Engineer: How does a nanobody hold a site that mixes aromatic rings, exposed backbone and acidic side chains? The target is a cupin type-1 domain-containing protein from Alphaproteobacteria.

Target: MDQPEPHHLPPSTPFPNSPLPLLVYHDALPSDPAAVESLFARHGWTAAWVNGVYPFHHWHSSAHEVLGCTRGQARLRLGGPEGLLLDAIPGTVLVIPAGVAHCNEGSSPDFQVVGATDGGRDYDIVRGAPTARQRENLATLPLPKSDPVHGPGGPLPRLWRT

Starting nanobody: QVQLVESVGGLVQPGDSLRLSCAASGPFIHGLPYAWFRQVPGKEREFVSHIQQGFPAEYADSVEGRFTISRDSAKRTVYLQMNTLAPEDTAAYYCAAMRNRFGDIYKSENYDSWGQGTLVTVSS

The predicted pose of the binder on its target:
Amino acid sequence: MDQPEPHHLPPSTPFPNSPLPLLVYHDALPSDPAAVESLFARHGWTAAWVNGVYPFHHWHSSAHEVLGCTRGQARLRLGGPEGLLLDAIPGTVLVIPAGVAHCNEGSSPDFQVVGATDGGRDYDIVRGAPTARQRENLATLPLPKSDPVHGPGGPLPRLWRT
Amino acid sequence: QVQLVESVGGLVQPGDSLRLSCAASGPFIHGLPYAWFRQVPGKEREFVSHIQQGFPAEYADSVEGRFTISRDSAKRTVYLQMNTLAPEDTAAYYCAAMRNRFGDIYKSENYDSWGQGTLVTVSS
């Protein structure tokens, strides 16, 4: 079973980030977006979409998110402007805890991800510091029962222990 | 492909309200930008309103303050609440979706999917 790279991203004002690690898988996907959607959905990560990543720092208070790169490439900044710089290429999977900022700092024209959320939750897009409601969202959001790549027996439930 | 189905429009009096809905189905529809356009016969389609998750709604000047666009992600539905309707609001109203969420929202040619249109008539 492939293990993800965990990255702990401490708060970086104004971004809350998360005590839960960002998880990164390499070469972990089929190439077809429909097959990626099916993989994530089998593991409870649904409400799938296909697009790029926004070129501004943003985070979500109400959902944990998975991104799977299926085409092209992008430099992604995780955890705020001074955070982790990561190259996303086909097969790269990012499991992004609620609160963790992410930004596209440059991408090929054909850069494409399949995105989904744990439990298919709808999400906000936050660009600044959390409001009181957004802090409550972060504090009460359930932990996923399943890893989007490997399912309930996968690394995520173990790595996202509090 | 994305399919869009508008609710039935109607005939109303000046000052009345009407709400249109647009149900979306198909692959990868979450997070798509949606818009309403309208068209008077013999004229170009006119931008009315736009909604995209995480961004302020946009409105044409002619409807701002009277119309409200919203969405319900669970129902995969976009709404247009039209208040204080006037005869100049008479048109066919179209729901549209844009696969490239970075496209110019005001240009009808950037929308890949369109509903069949629904007629709203405000008596004069």

Analyst: It has to bury nonpolar surface without stranding polar groups away from water. All structures and binding outcomes here are computed predictions, not measurements. Numbering is sequential along each chain.

Engineer: Binder R99 hydrogen-bonds through its backbone to target N51, and binder F102 rests on target G52 and Y54. Does R99->S with F102->S bind more tightly?

Analyst: No, predicted binding is far weaker, and no reliable pose emerges. Losing the ring may matter, but the two swaps can't be separated.

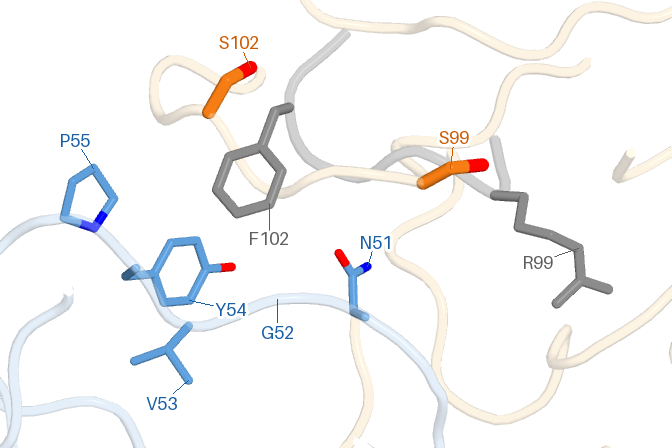
Binder R99->S and F102->S near target N51, G52 and Y54, with old side chains gray, new ones orange and target residues blue. Dashes in these pictures mark polar contacts in a single prediction; the discussion ignores those that don't recur across predictions.

Engineer: A colleague thinks R99->Y with F102->W, at those same contacts, binds more poorly than the start. Is that true?

Analyst: Yes, it is predicted to be weaker. Its placement is uncertain, so the contacts offer no explanation.

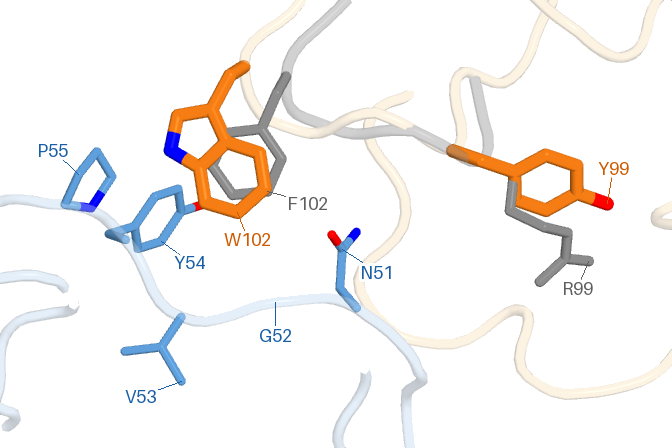
Binder R99->Y and F102->W near target N51, G52 and Y54.

Engineer: Binder F55 lies against target Y54 and F56, while binder G103 has no steady contact. Would F55->L with G103->L lose grip?

Analyst: No, its modelled grip tightens greatly, making this the baseline. Binder L55 meets target Y54 and I125, and binder F102 gains target P55. Binder L103 makes no lasting contact. Leucine may fit better beside target I125, though either swap could be responsible.

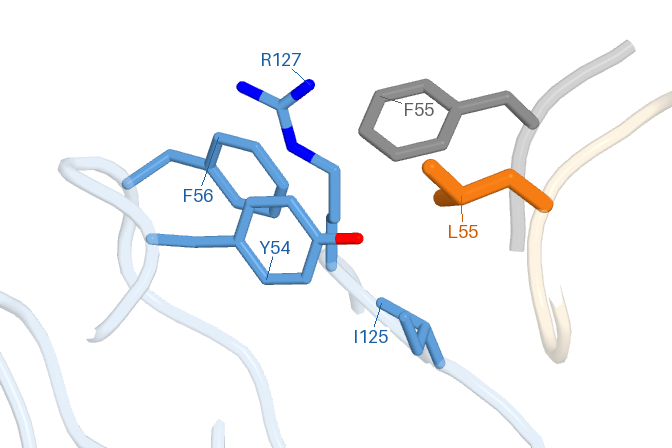
Binder F55->L near target Y54, F56 and I125.

Engineer: Binder Q52, in CDR2, hydrogen-bonds to target Y54. Does Q52->Y bind more tightly than the baseline?

Analyst: No, computed binding is much weaker, with no dependable pose. Tyrosine may be too bulky to reproduce the amide's bond.

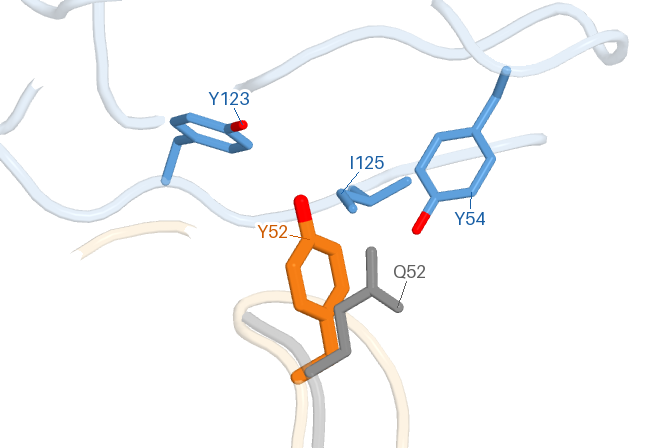
Binder Q52->Y near target Y54, Y123 and I125.

Engineer: The binder's P33, in CDR1, has no stable target contact. Is my colleague right that P33->V binds more poorly?

Analyst: No, it is predicted to bind more strongly and joins the baseline. Valine makes no steady contact either, so any effect is probably indirect, perhaps from freeing a backbone that proline constrains.

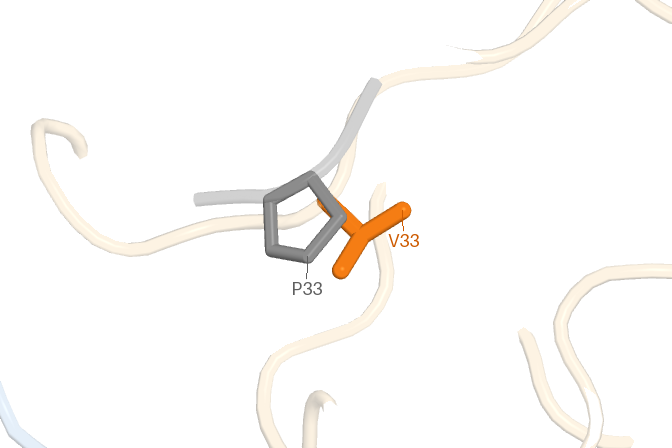
Binder P33->V, with no target residue close enough to draw.

Engineer: Binder G31, also in CDR1, just grazes target W49 and N51. Would G31->F loosen the hold?

Analyst: Yes, the predicted hold loosens sharply, and the pose is unresolved. There may be no room for a ring, or the loop may need glycine's flexibility.

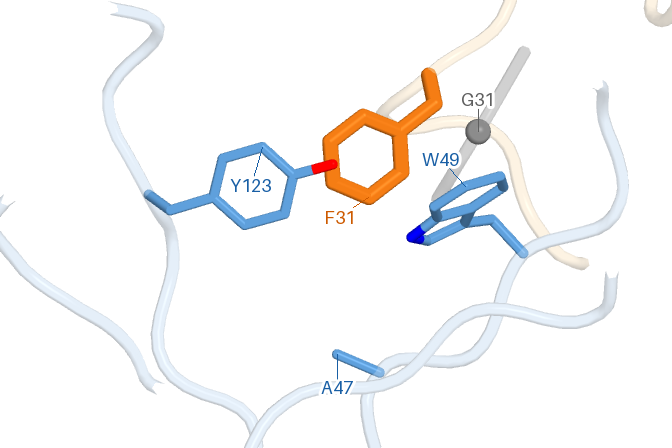
Binder G31->F near target A47, W49 and Y123.

Engineer: Binder F28, in CDR1, nestles among target P33, E37, A48, W49 and V50. Binder Q53 hydrogen-bonds to target D122 and leans on Y123. Does F28->G with Q53->L bind more tightly?

Analyst: No, modelled binding is far weaker, and the pose changes. Binder G28 only brushes target A47 and W49, while binder L53 meets target Y54. Removing the ring is a plausible cause, though this pair doesn't isolate it.

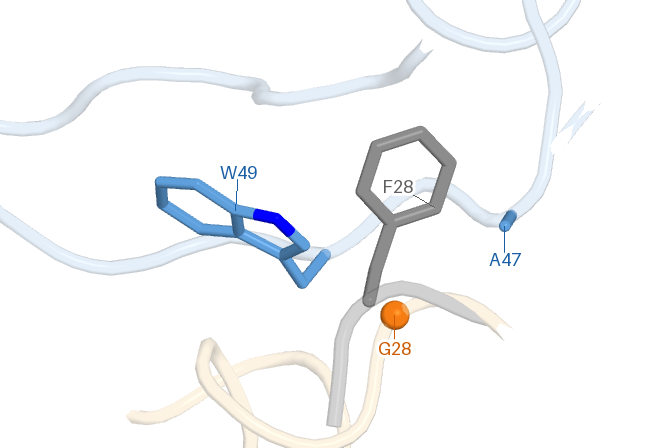
Binder F28->G near target A47 and W49, with the old binder laid onto the new pose.

Engineer: My colleague expects Q53->M alone to bind more poorly, given glutamine's bond to target D122. Your opinion?

Analyst: It binds more strongly in the prediction, so the baseline takes it. Binder M53 lies against target D122 and Y123. The hydrogen bond goes, as does one from binder R101's backbone to target N51. Flexible, nonpolar packing apparently outweighs both.

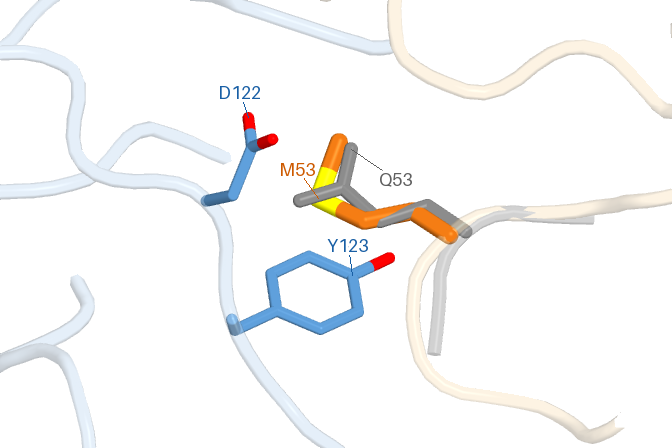
Binder Q53->M near target D122 and Y123.

Engineer: Binder R101, in CDR3, touches target N51 and Y54 and hydrogen-bonds to target Y123 and the G52 backbone. Would R101->F lose grip?

Analyst: Yes, the computed grip loosens. Phenylalanine keeps the packing but makes neither bond, which suggests that arginine's hydrogen-bond donors contribute.

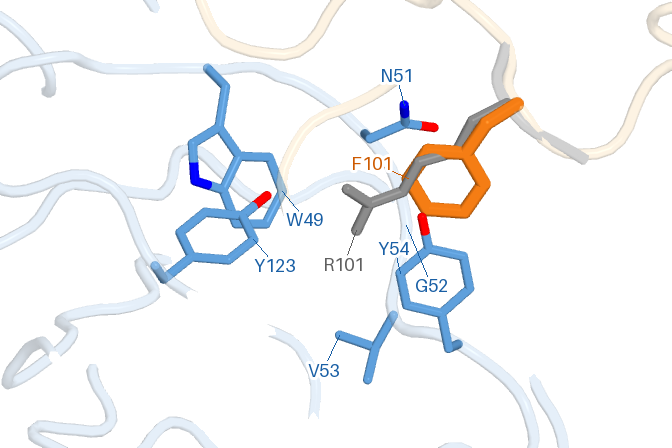
Binder R101->F near target N51, G52, Y54 and Y123.

Engineer: Does F28->N, replacing the ring beside target W49 and V50, tighten binding?

Analyst: No, predicted binding falls steeply. In a different pose, binder N28 touches target A47, W49 and Y123 and hydrogen-bonds to target T117 and the A47 backbone, while its own backbone bonds to target D122. These bonds probably can't repay the lost nonpolar burial.

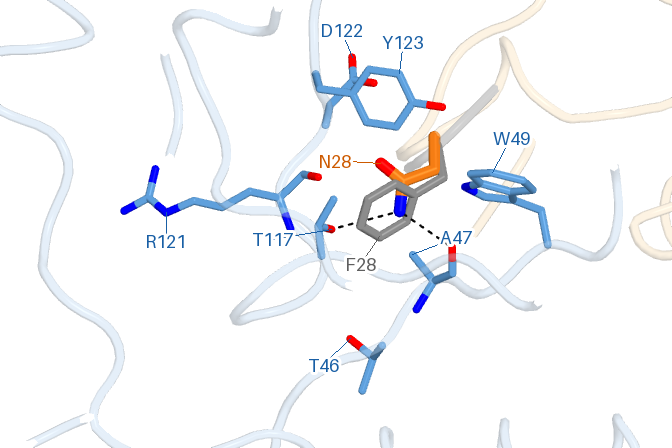
Binder F28->N near target A47, W49, T117, D122 and Y123, with the old binder laid onto the new pose.

Engineer: That ring also touches target E37. Is F28->R a poorer binder, as my colleague suspects?

Analyst: Yes, far poorer by prediction. Arginine forms a salt bridge with target E37 and touches V50, but loses target P33, A48 and W49. Charges are costly to take out of water, and this pairing seems a poor trade for broad packing.

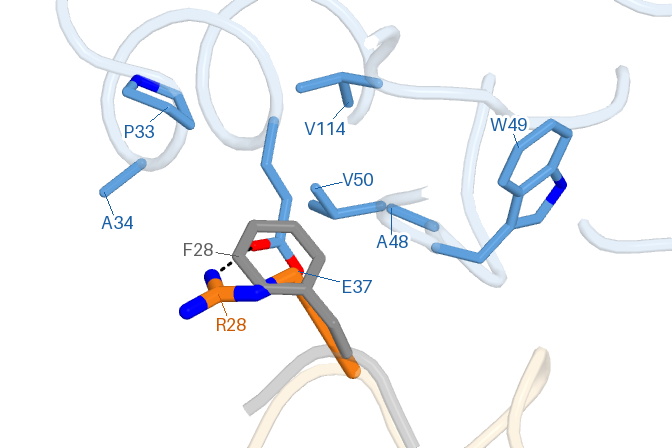
Binder F28->R near target P33, E37, W49 and V50.

Engineer: Would F28->Y, in that same patch, lose grip when paired with F102->H? Binder F102 now covers target G52, V53 and Y54.

Analyst: Yes, the expected grip is much looser, with no trustworthy pose. Both swaps add polarity where plain rings may be preferred, but neither can be blamed alone.

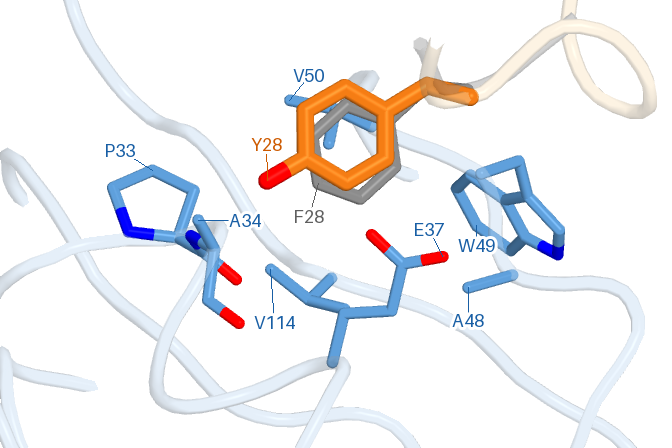
Binder F28->Y near target P33, E37, W49 and V50.

Engineer: Binder G54 shares a backbone-to-backbone hydrogen bond with target I125, and binder L55 touches target Y54 and I125. Does G54->F with L55->Y bind more tightly?

Analyst: No, computed binding is far weaker. The binder sits differently, with its F54 on target G52, V53 and Y54, and its Y55 skimming target N51 and P109. The added bulk may prevent the close backbone pairing.

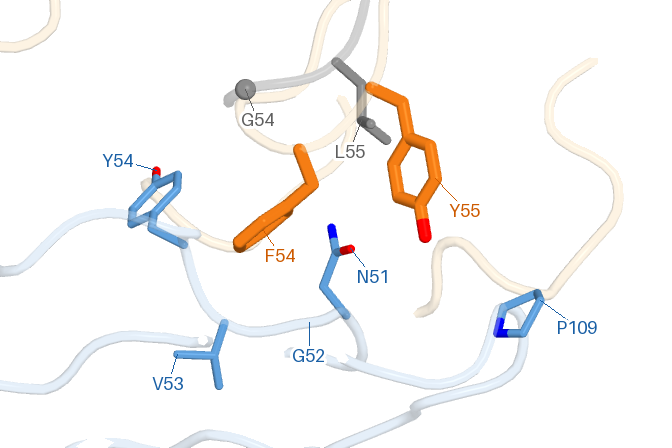
Binder G54->F and L55->Y near target N51, G52, V53, Y54 and P109, with the old binder laid onto the new pose.

Engineer: My colleague thinks F102->L, replacing the ring over target G52, V53 and Y54, weakens binding. Do you agree?

Analyst: Yes, the predicted loss is large. Leucine reaches only target Y54, and new backbone bonds from binder G31 and R101 to target N51 don't compensate. This stretch seems to need a broad, flat face as well as hydrophobicity.

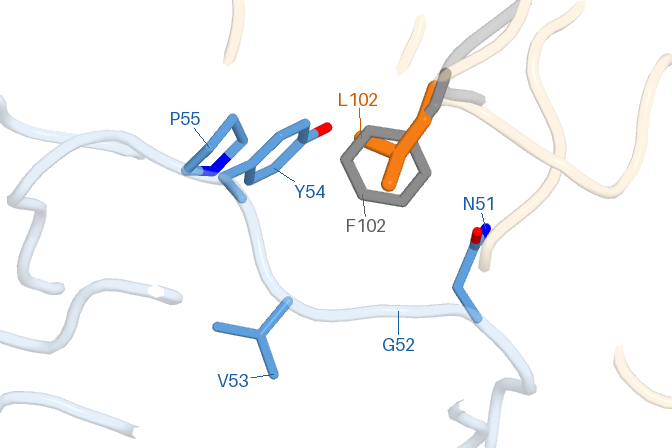
Binder F102->L near target G52, V53 and Y54.

Engineer: Binder R99, in CDR3, bonds to target N51 through its backbone. Would R99->G lose grip?

Analyst: Yes, the modelled grip loosens. The bond survives, so the contacts don't explain it. Glycine may leave the loop too mobile.

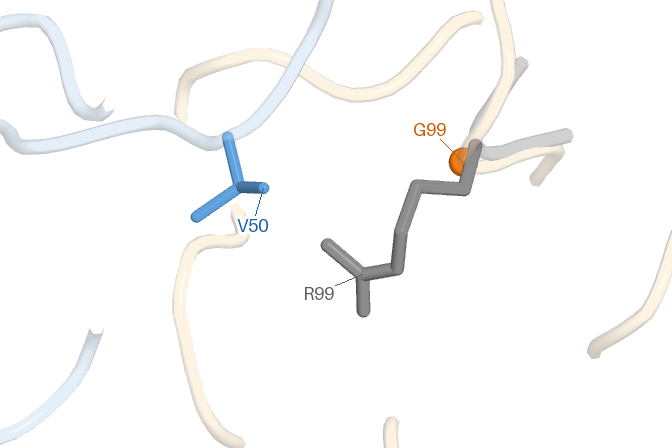
Binder R99->G near target V50.

Engineer: Binder H30 rests on target A47, and binder R101 engages target N51, G52, Y54 and Y123. Does H30->N with R101->Y bind more tightly?

Analyst: No, predicted binding is much weaker. Binder N30 still touches target A47, and binder Y101 keeps the packing and the bond to target G52, but not the bond to Y123. That loss may contribute, as it may with R101->F, though the other swap's share is unknown.

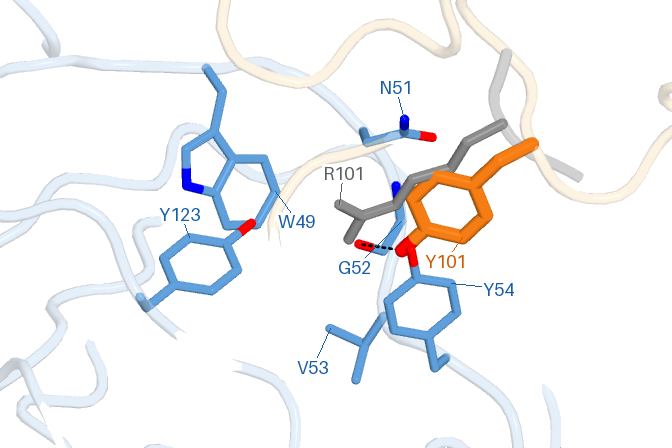
Binder R101->Y near target N51, G52, Y54 and Y123.

Engineer: Which variant is best overall?

Analyst: The one carrying F55->L, G103->L, P33->V and Q53->M. It is predicted to bind far better than the start, with a confidently modelled interface.

Its sequence: QVQLVESVGGLVQPGDSLRLSCAASGPFIHGLVYAWFRQVPGKEREFVSHIQMGLPAEYADSVEGRFTISRDSAKRTVYLQMNTLAPEDTAAYYCAAMRNRFLDIYKSENYDSWGQGTLVTVSS

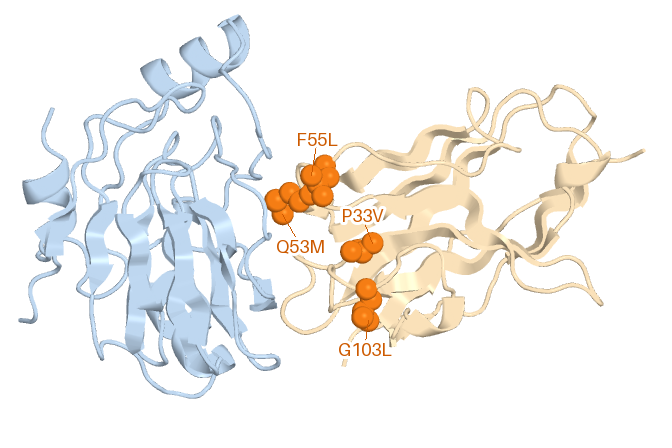
The final complex, with the target pale blue, the binder pale orange and side chains that differ from the start as orange spheres.

Engineer: What does this target want from a binder?

Analyst: The predictions favor phenylalanine at binder 28, against target P33, E37 and A48 to V50, and at binder 102, across target G52 to Y54.

In CDR2 they favor binder Q52's amide for target Y54, flexible M53 against target D122 and Y123, small G54 pairing with target I125's backbone, and aliphatic L55 beside it. Binder R101 supplies hydrogen bonds to target G52 and Y123, while framework R71 and S73, never varied, engage target D122. Binder V33 and the R99 side chain seem to help indirectly, and L103's share is unresolved.

The predictions argue against shrinking either phenylalanine or making it polar, adding large rings at binder 31, 52 or the 54 and 55 pair, and giving up binder R101's hydrogen bonds.